# Interface edits in a minibinder against an ATP-cone domain-containing protein

The binder covered a surface of the target, an ATP-cone domain-containing protein, formed by two helices and a loop near the N-terminus. Hydrophobic side chains lay there among lysines and arginines.

Target sequence: MRYKRFLPLVYTRNGKVEYDPGCIYRSLLRETDVSKGDALRVTKKVTRVLIKTNLSIITAPLIREVANVQLLKMGLERIRLQYTRLGMPKYDIKGLKEKYHDINEILREIGEWTLWEYDAVDELISKK

Starting minibinder, 81 residues: GREEYIKELEKMIEKYKRGDFKSQQELFLFGLDLLVLANQAAERYGIKPFDAEKMFKEGLSPEAIPIIVKDAEKILEGLKS

Modelled complex:
């Protein structure tokens, strides 16, 4: 039986690992200009939300989505933009897989989408 | 302000000393809340905060909670001086 049964497992490419609030804290400080105080506040809020959901297994995208909602609610807009998760929606990737047989065409479309999104978010950060 | 931090820290430290925890989840959330509150107070009032990263690496285990409380008590003393 897991030591902290009330914490979800995080599904990763390397298996299922216990949710670690420190990972959010560190990524916020690494990826954004957030203060240590605000990083701790976000970490606390995310952790409480995830426990409240009672989900047993979650993904890294869910954690980041919850963190971005907390940043939005706290009015930390620049930090939120810096912390944005880029990626084509699952539905759109399904559409590419149905449209194309060649994996290289699928990968090209995904790459173009991601790079466009990077530039768009970067432009918003520049405007504040 | 400063007085609100003092009152809330005293409340949390007293709860710990009574040992009134009904689950591991309650103790874990208590440790997280105290860590955040104490370091926020320290940052705002120029008191030396304790190392939050170290506490996260220890997984906020039952063994880490007494350390968090002891560090919170030091911050509380700083707020009162």
């Amino acid at each position: 039986m897991r030591y902290k049964r009330f914490l979800p497992l995080v599904y990763t490419r390397n298996g299922k690992v216990e949710y670690d609030p420190g990972c959010i804290y560190r990524s916020l400080l690494r990826e954004t200009d957030v203060s240590k105080g605000d990083a701790l506040r976000v970490t606390k809020k995310v952790t409480r939300v995830l426990i409240k959901t009672n989900l047993s297994i979650i993904t890294a995208p869910l954690i980041r989505e919850v963190a971005n909602v907390q940043l939005l609610k706290m009015g930390l807009e620049r930090i939120r933009l810096q912390y944005t998760r880029l990626g084509m929606p699952k539905y759109d990737i399904k559409g590419l897989k149905e449209k194309y047989h060649d994996i290289n065409e699928i990968l090209r479309e995904i790459g173009e989408w991601t790079l466009w999104e990077y530039d768009a978010v970067d432009e918003l950060i520049s405007k504040k | 302000g400063r007085e609100e931090y003092i009152k809330e820290l005293e409340k949390m430290i007293e709860k710990y000393k009574r040992g009134d925890f009904k689950s591991q989840q309650e103790l874990f959330l208590f440790g997280l809340d105290l860590l955040v509150l104490a370091n926020q107070a320290a940052e705002r009032y120029g008191i030396k905060p304790f190392d939050a990263e170290k506490m996260f690496k220890e997984g906020l285990s039952p063994e880490a909670i007494p350390i968090i409380v002891k560090d919170a008590e030091k911050i509380l003393e700083g707020l009162k001086s």

Structures and outcomes were computed rather than measured, so each change in binding reflects a prediction about that variant's interface. Every round began from the best design so far and was compared with it. Edited residues always belong to the binder.

1. Proline 62, a loop residue resting against target Tyr3, was changed to alanine. The modelled interface held level, and the edit was not kept. Ala62 made no lasting contact, suggesting that this touch on the tyrosine contributed little.

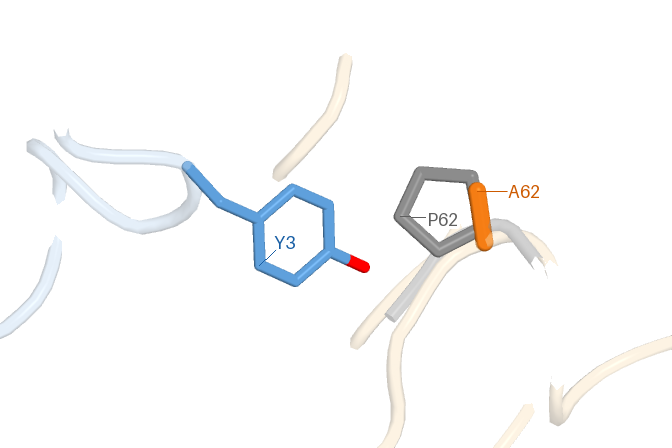
Proline 62 to alanine beside target Tyr3, with the old side chain gray, the new one orange and target residues blue. Dashes in these pictures mark polar contacts in a single prediction; the text counts only contacts that most of the models share.

2. In helix 2, phenylalanine 28 lay against target Lys4, Phe6, Leu7, Thr47 and Ile51. Changing it to tyrosine left the modelled interface much the same, and phenylalanine stayed. Tyr28 lost Thr47 and Ile51 but kept the target's loop residues, probably because the aromatic ring was preserved.

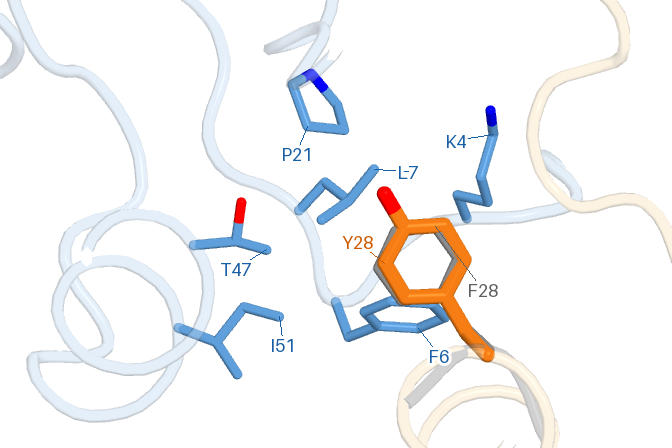
Phenylalanine 28 to tyrosine among target Lys4, Phe6, Leu7, Thr47 and Ile51.

3. Leucine 32, which met target Lys44 and Thr47 from helix 2, was changed to asparagine. The modelled interface deteriorated sharply, and the binder could not be placed reliably. A polar amide was probably a poor substitute for leucine against the hydrocarbon parts of those side chains.

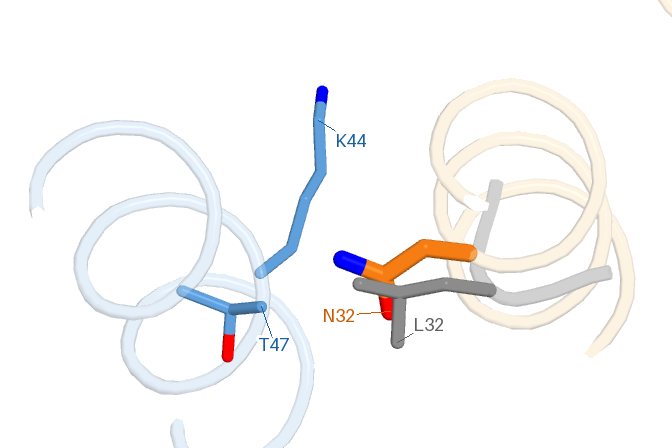
Leucine 32 to asparagine beside target Lys44 and Thr47.

4. This round combined leucine 29 to proline, glutamine 40 to histidine and glutamate 43 to aspartate in helix 2 with glutamate 53 to leucine in helix 3. Leu29 had touched target Arg48 and Gln40 target Arg41, while Glu43 grazed target Lys36 and Gly37 and Glu53 formed a salt bridge with target Arg26. A large deterioration followed, leaving no dependable binding arrangement. Proline may have distorted the helix, although no edit was isolated.

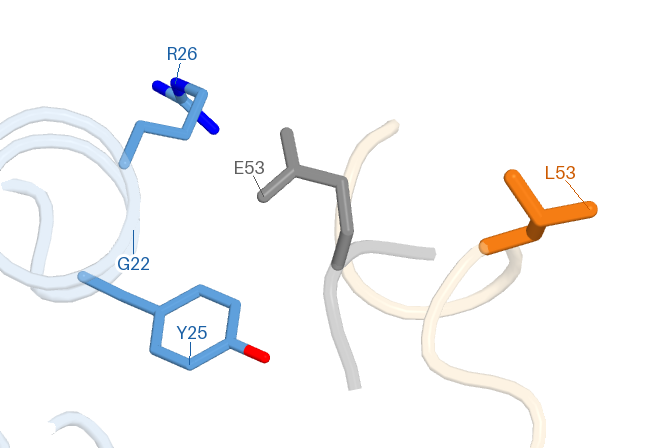
Glutamate 53 to leucine near target Gly22, Tyr25 and Arg26, with the variant overlaid on the earlier pose.

5. Aspartate 33 in helix 2, salt-bridged to target Lys44 and Arg48, was changed to serine. The modelled interface deteriorated. Ser33 hydrogen-bonded to Arg48 and binder Gln25 reached target Ile51, but these contacts apparently could not replace a negative charge between basic side chains.

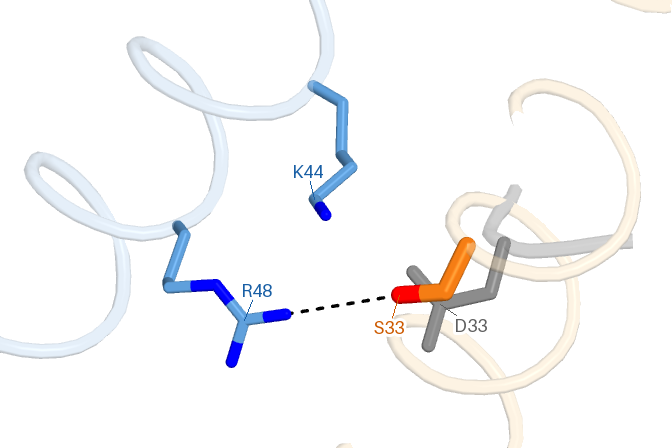
Aspartate 33 to serine beside target Lys44 and Arg48.

6. Glutamine 40 in helix 2, which leaned on target Arg41, was changed to threonine. The modelled interface improved, and the edit was carried forward. Thr40 hydrogen-bonded to the arginine, so a compact side chain with a defined polar contact may have suited this site better than a flexible amide.

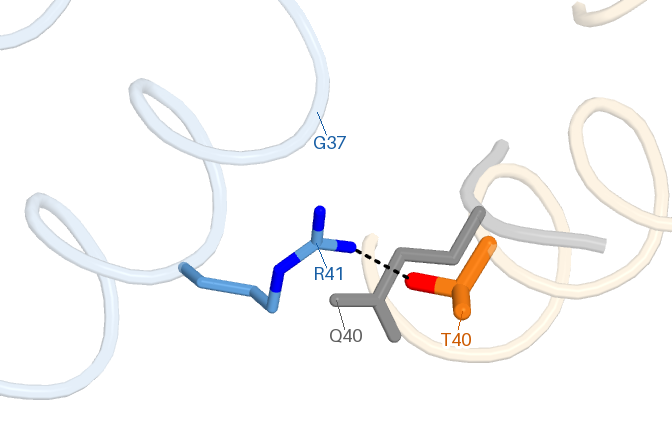
Glutamine 40 to threonine near target Gly37 and Arg41.

7. Glutamine 25 to glutamate in helix 2 was paired with serine 61 to asparagine in a loop. Gln25 had rested on target Phe6, and Ser61 had brushed target Tyr3. The modelled interface was essentially unchanged, and neither edit was retained. Glu25 added target Ile51 and Asn61 settled against Tyr3, without evident benefit.

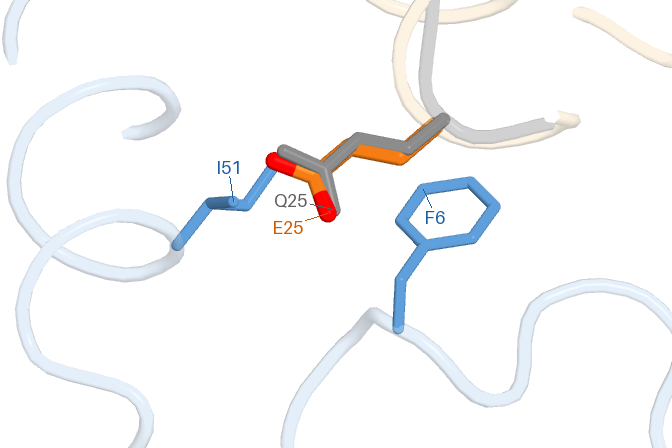
Glutamine 25 to glutamate beside target Phe6 and Ile51.

8. The edits were glutamine 24 to methionine, valine 36 to glutamate, threonine 40 to glutamate and glutamate 53 to aspartate. Gln24 had touched target Tyr3 and Val36 target Leu40, Arg41 and Lys44, while Thr40 and Glu53 engaged target Arg41 and Arg26, respectively. The modelled interface deteriorated greatly. Glu36 paired with Lys44 but lost target Leu40, binder Glu40 scarcely reached Arg41, and Asp53 left Arg26 for target Tyr25 and Lys36. Binder Phe28 also lost much of its packing, so the new salt bridges apparently did not offset the combined losses.

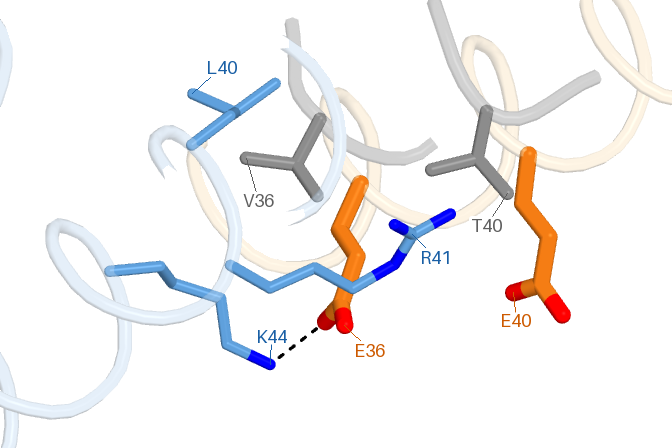
Valine 36 and threonine 40 to glutamate near target Leu40, Arg41 and Lys44.

9. Glycine 59 to aspartate and serine 61 to valine altered the binder loop, where Gly59 had made a backbone hydrogen bond to target Lys4 and Ser61 had skimmed target Tyr3. With the modelled interface about level, both edits were dropped. Val61 met Tyr3, and Asp59 formed a salt bridge with Lys4, perhaps offset by repulsion from nearby target Asp20.

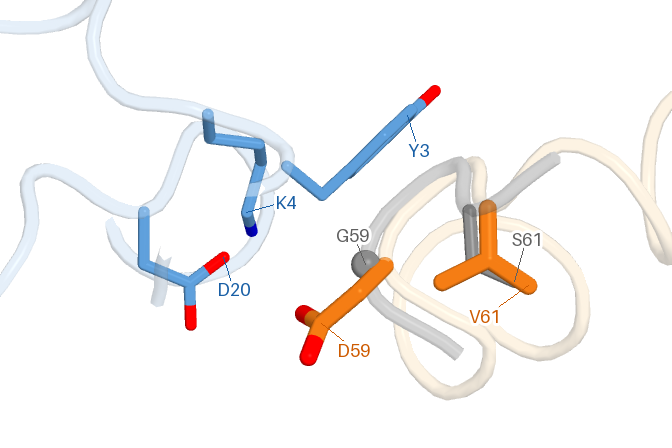
Glycine 59 to aspartate and serine 61 to valine near target Tyr3, Lys4 and Asp20.

10. Phenylalanine 28 to tyrosine was combined with glutamate 43 to asparagine. Phe28 had contacted target Lys4, Phe6, Leu7 and Thr47, whereas Glu43 only grazed target Gly37. The modelled interface deteriorated. Tyr28 exchanged Thr47 for target Ile51, binder Thr40 lost its hydrogen bond, and binder Ala52 left target Leu40. Since tyrosine had been tolerated in round 2, the cause may have been Asn43 or the combination with Thr40.

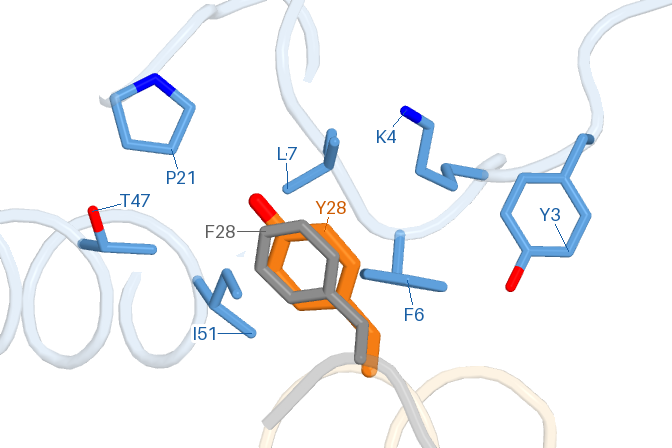
Phenylalanine 28 to tyrosine amid target Lys4, Phe6, Leu7, Thr47 and Ile51.

11. Valine 36 to leucine accompanied glutamate 53 to isoleucine. Val36 had sat against target Leu40, Arg41 and Lys44, and Glu53 had paired with target Arg26. The modelled interface deteriorated severely, and the binder's position became uncertain. Crowding by the larger leucine, loss of the salt bridge, or both could explain this.

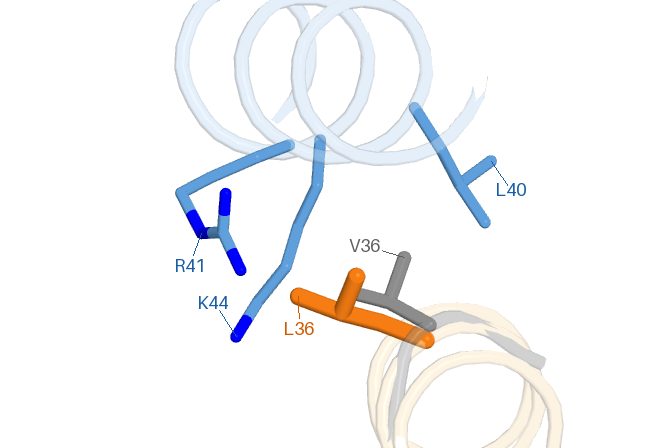
Valine 36 to leucine beside target Leu40, Arg41 and Lys44.

12. Valine 36 to glutamine, at the same site, came with lysine 57 to valine in helix 3, where Lys57 had just reached target Arg26. The deterioration was large, and no credible placement emerged. Because Lys57 made so little contact, the longer, polar Gln36 was the likelier cause, though it was not tested alone.

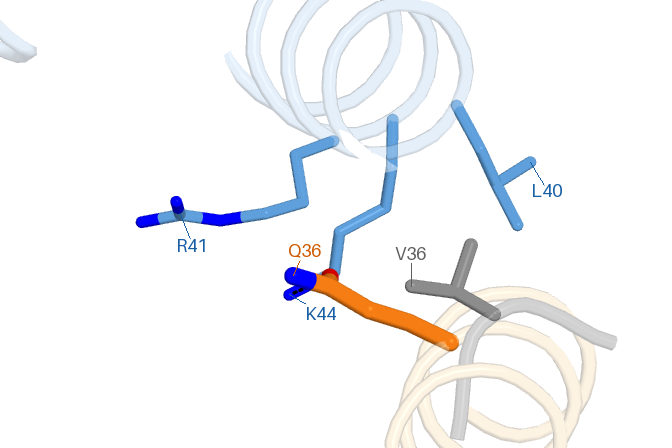
Valine 36 to glutamine beside target Leu40, Arg41 and Lys44.

13. Phenylalanine 56 in helix 3, nestled among target Pro21, Gly22, Tyr25, Leu40 and Thr43, was changed to aspartate. The modelled interface deteriorated, and the binder shifted. Asp56 engaged target Arg26 through a salt bridge and a backbone hydrogen bond, while binder Phe28, Ala52 and Glu53 each lost some packing. A small charged group probably could not cover the patch that the ring had filled.

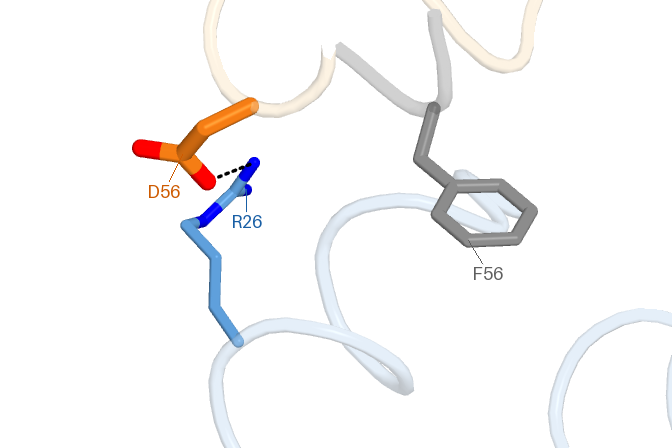
Phenylalanine 56 to aspartate beside target Arg26, with the old binder overlaid on the new pose.

14. This round changed glutamine 24 to lysine, leucine 29 to serine, glutamate 43 to asparagine and serine 61 to glutamate. Gln24 had met target Tyr3 and Leu29 target Arg48; the others made only glancing contacts. The modelled interface deteriorated steeply, with no trustworthy arrangement of the chains. Losing leucine's cover of the arginine may have contributed, but the edits could not be separated.

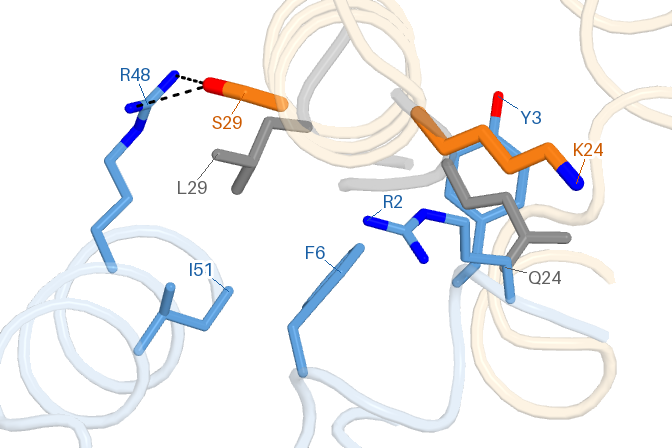
Glutamine 24 to lysine and leucine 29 to serine near target Tyr3, Phe6, Arg48 and Ile51.

15. Phenylalanine 28 to methionine, leucine 29 to lysine, glutamate 53 to arginine and proline 62 to serine were made together. Phe28 and Pro62 had touched the target's N-terminal loop, Leu29 its Arg48 and Glu53 its Arg26. The modelled interface deteriorated heavily, leaving the binding geometry unresolved. New positive charges facing target arginines were a plausible cause, as was removal of the aromatic ring.

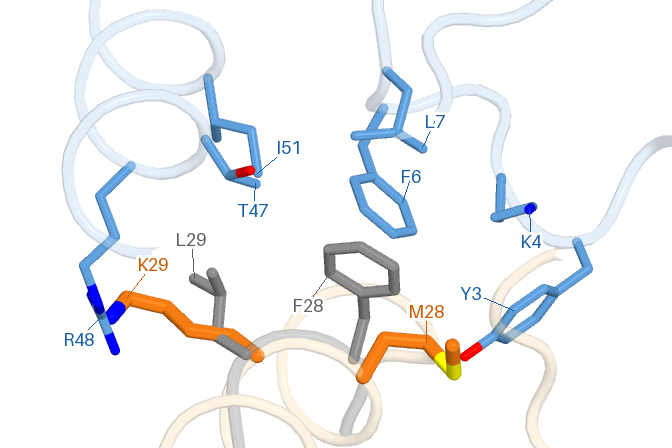
Phenylalanine 28 to methionine and leucine 29 to lysine near target Phe6, Thr47 and Arg48, overlaid on the earlier pose.

16. Helix 2 received glutamine 24 to leucine, leucine 29 to glutamine, aspartate 33 to tryptophan and valine 36 to aspartate. Between them, the old residues had contacted target Tyr3, Leu40, Arg41, Lys44 and Arg48. Deterioration was severe, and the binder had no reliable position. The edits probably mismatched the target helix, putting bulk where a charge had paired and polar groups where hydrocarbon had packed.

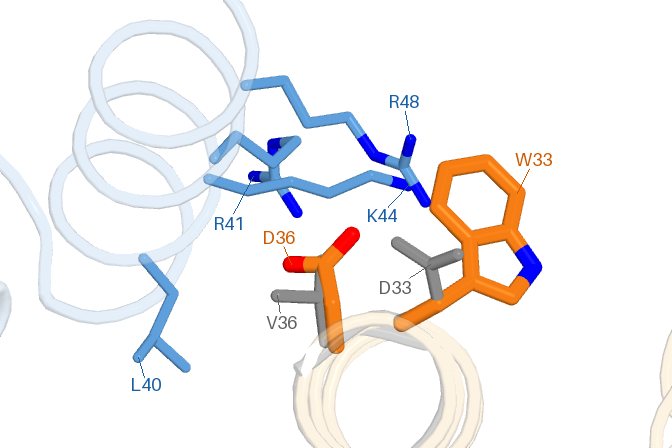
Aspartate 33 to tryptophan and valine 36 to aspartate near target Leu40, Arg41, Lys44 and Arg48, overlaid on the earlier pose.

17. Threonine 40 to glutamate was paired with glycine 59 to leucine; the old residues had hydrogen-bonded to target Arg41 and Lys4, respectively. The modelled interface improved, making this the best design so far. Glu40 lay along Arg41 in a salt bridge and binder Glu43 met target Lys36, although Leu59 had no stable contact and binder Asp33 lost its bridge to target Lys44. The new charge pair may have helped, but neither edit was isolated.

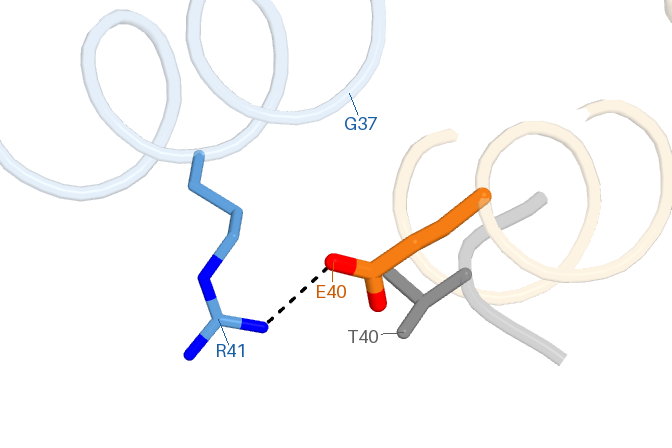
Threonine 40 to glutamate near target Gly37 and Arg41.

18. Glutamate 40 to threonine and leucine 59 to glycine reversed those edits, alongside phenylalanine 50 to isoleucine in a loop and glutamate 58 to methionine in helix 3. Of the old residues, only Glu40 had steadily contacted the target, at Arg41. The modelled interface improved, and all the edits were kept. The hydrogen bonds of Thr40 and Gly59 returned, as did binder Asp33's bridge to target Lys44. Only Ile50 and Met58 distinguished this design from that of round 6, implicating one or both. Neither steadily touched the target, so direct contacts did not explain their effect.

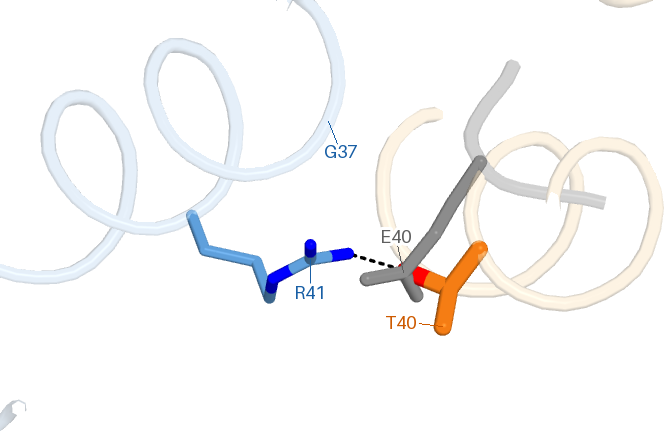
Glutamate 40 to threonine near target Gly37 and Arg41.

19. Isoleucine 6 to lysine in helix 1 accompanied leucine 35 to methionine in helix 2. Ile6 had no regular target partner, and Leu35 lay against target Leu40. The modelled interface changed little, and the edits were not adopted. Met35 preserved that contact, as might be expected of a similarly sized hydrophobic residue.

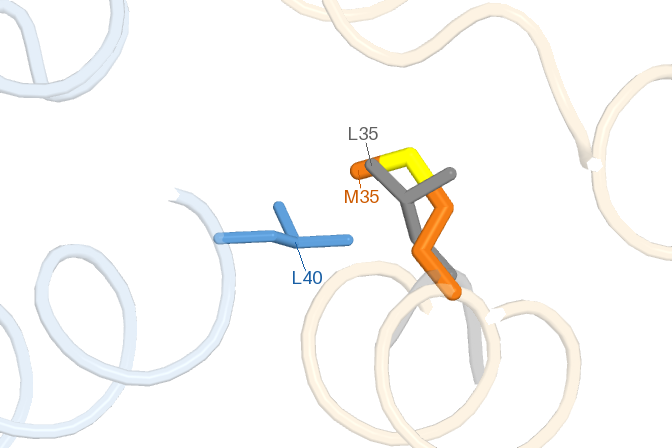
Leucine 35 to methionine beside target Leu40.

The best design overall came from round 18 and carried glutamine 40 to threonine, phenylalanine 50 to isoleucine and glutamate 58 to methionine. Its interface was confidently predicted and greatly improved over the start.

Final sequence: GREEYIKELEKMIEKYKRGDFKSQQELFLFGLDLLVLANTAAERYGIKPIDAEKMFKMGLSPEAIPIIVKDAEKILEGLKS

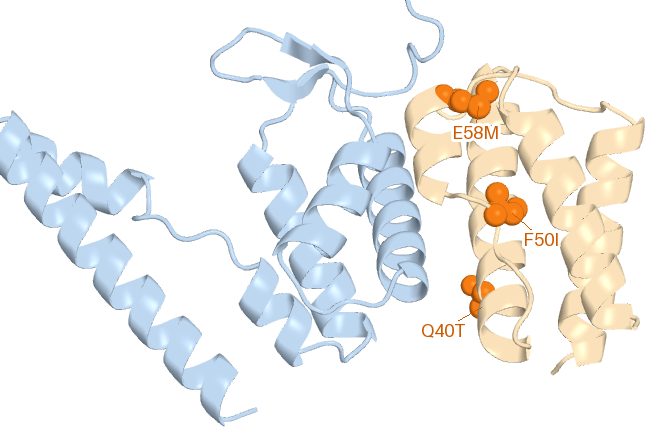
The final complex, with the target pale blue, the binder pale orange and side chains that differ from the start as orange spheres.

Against this target, the predictions favored hydrophobic packing from binder helices 2 and 3, bordered by acidic side chains. Binder Phe28 covered the target's N-terminal loop, and binder Phe56 the patch around target Tyr25. Binder Leu29, Leu32 and Val36 laid aliphatic side chains along the target helix bearing Lys44 and Arg48. Binder Asp33 paired with those basic residues, and Glu53 with target Arg26. Single edits supported the preferences at binder positions 32, 33 and 56, whereas those at 29, 36 and 53 rested on combined edits.

At binder position 40, the predictions favored a polar partner for target Arg41: threonine, or glutamate in one combination. Binder loop positions 59, 61 and 62 tolerated some substitution. The changes to avoid, by these predictions, were small polar residues at binder positions 32 and 56 and loss of the charge at 33. With less certainty, they also included larger or polar residues at 36, proline within helix 2, and positive charges facing the target's arginines.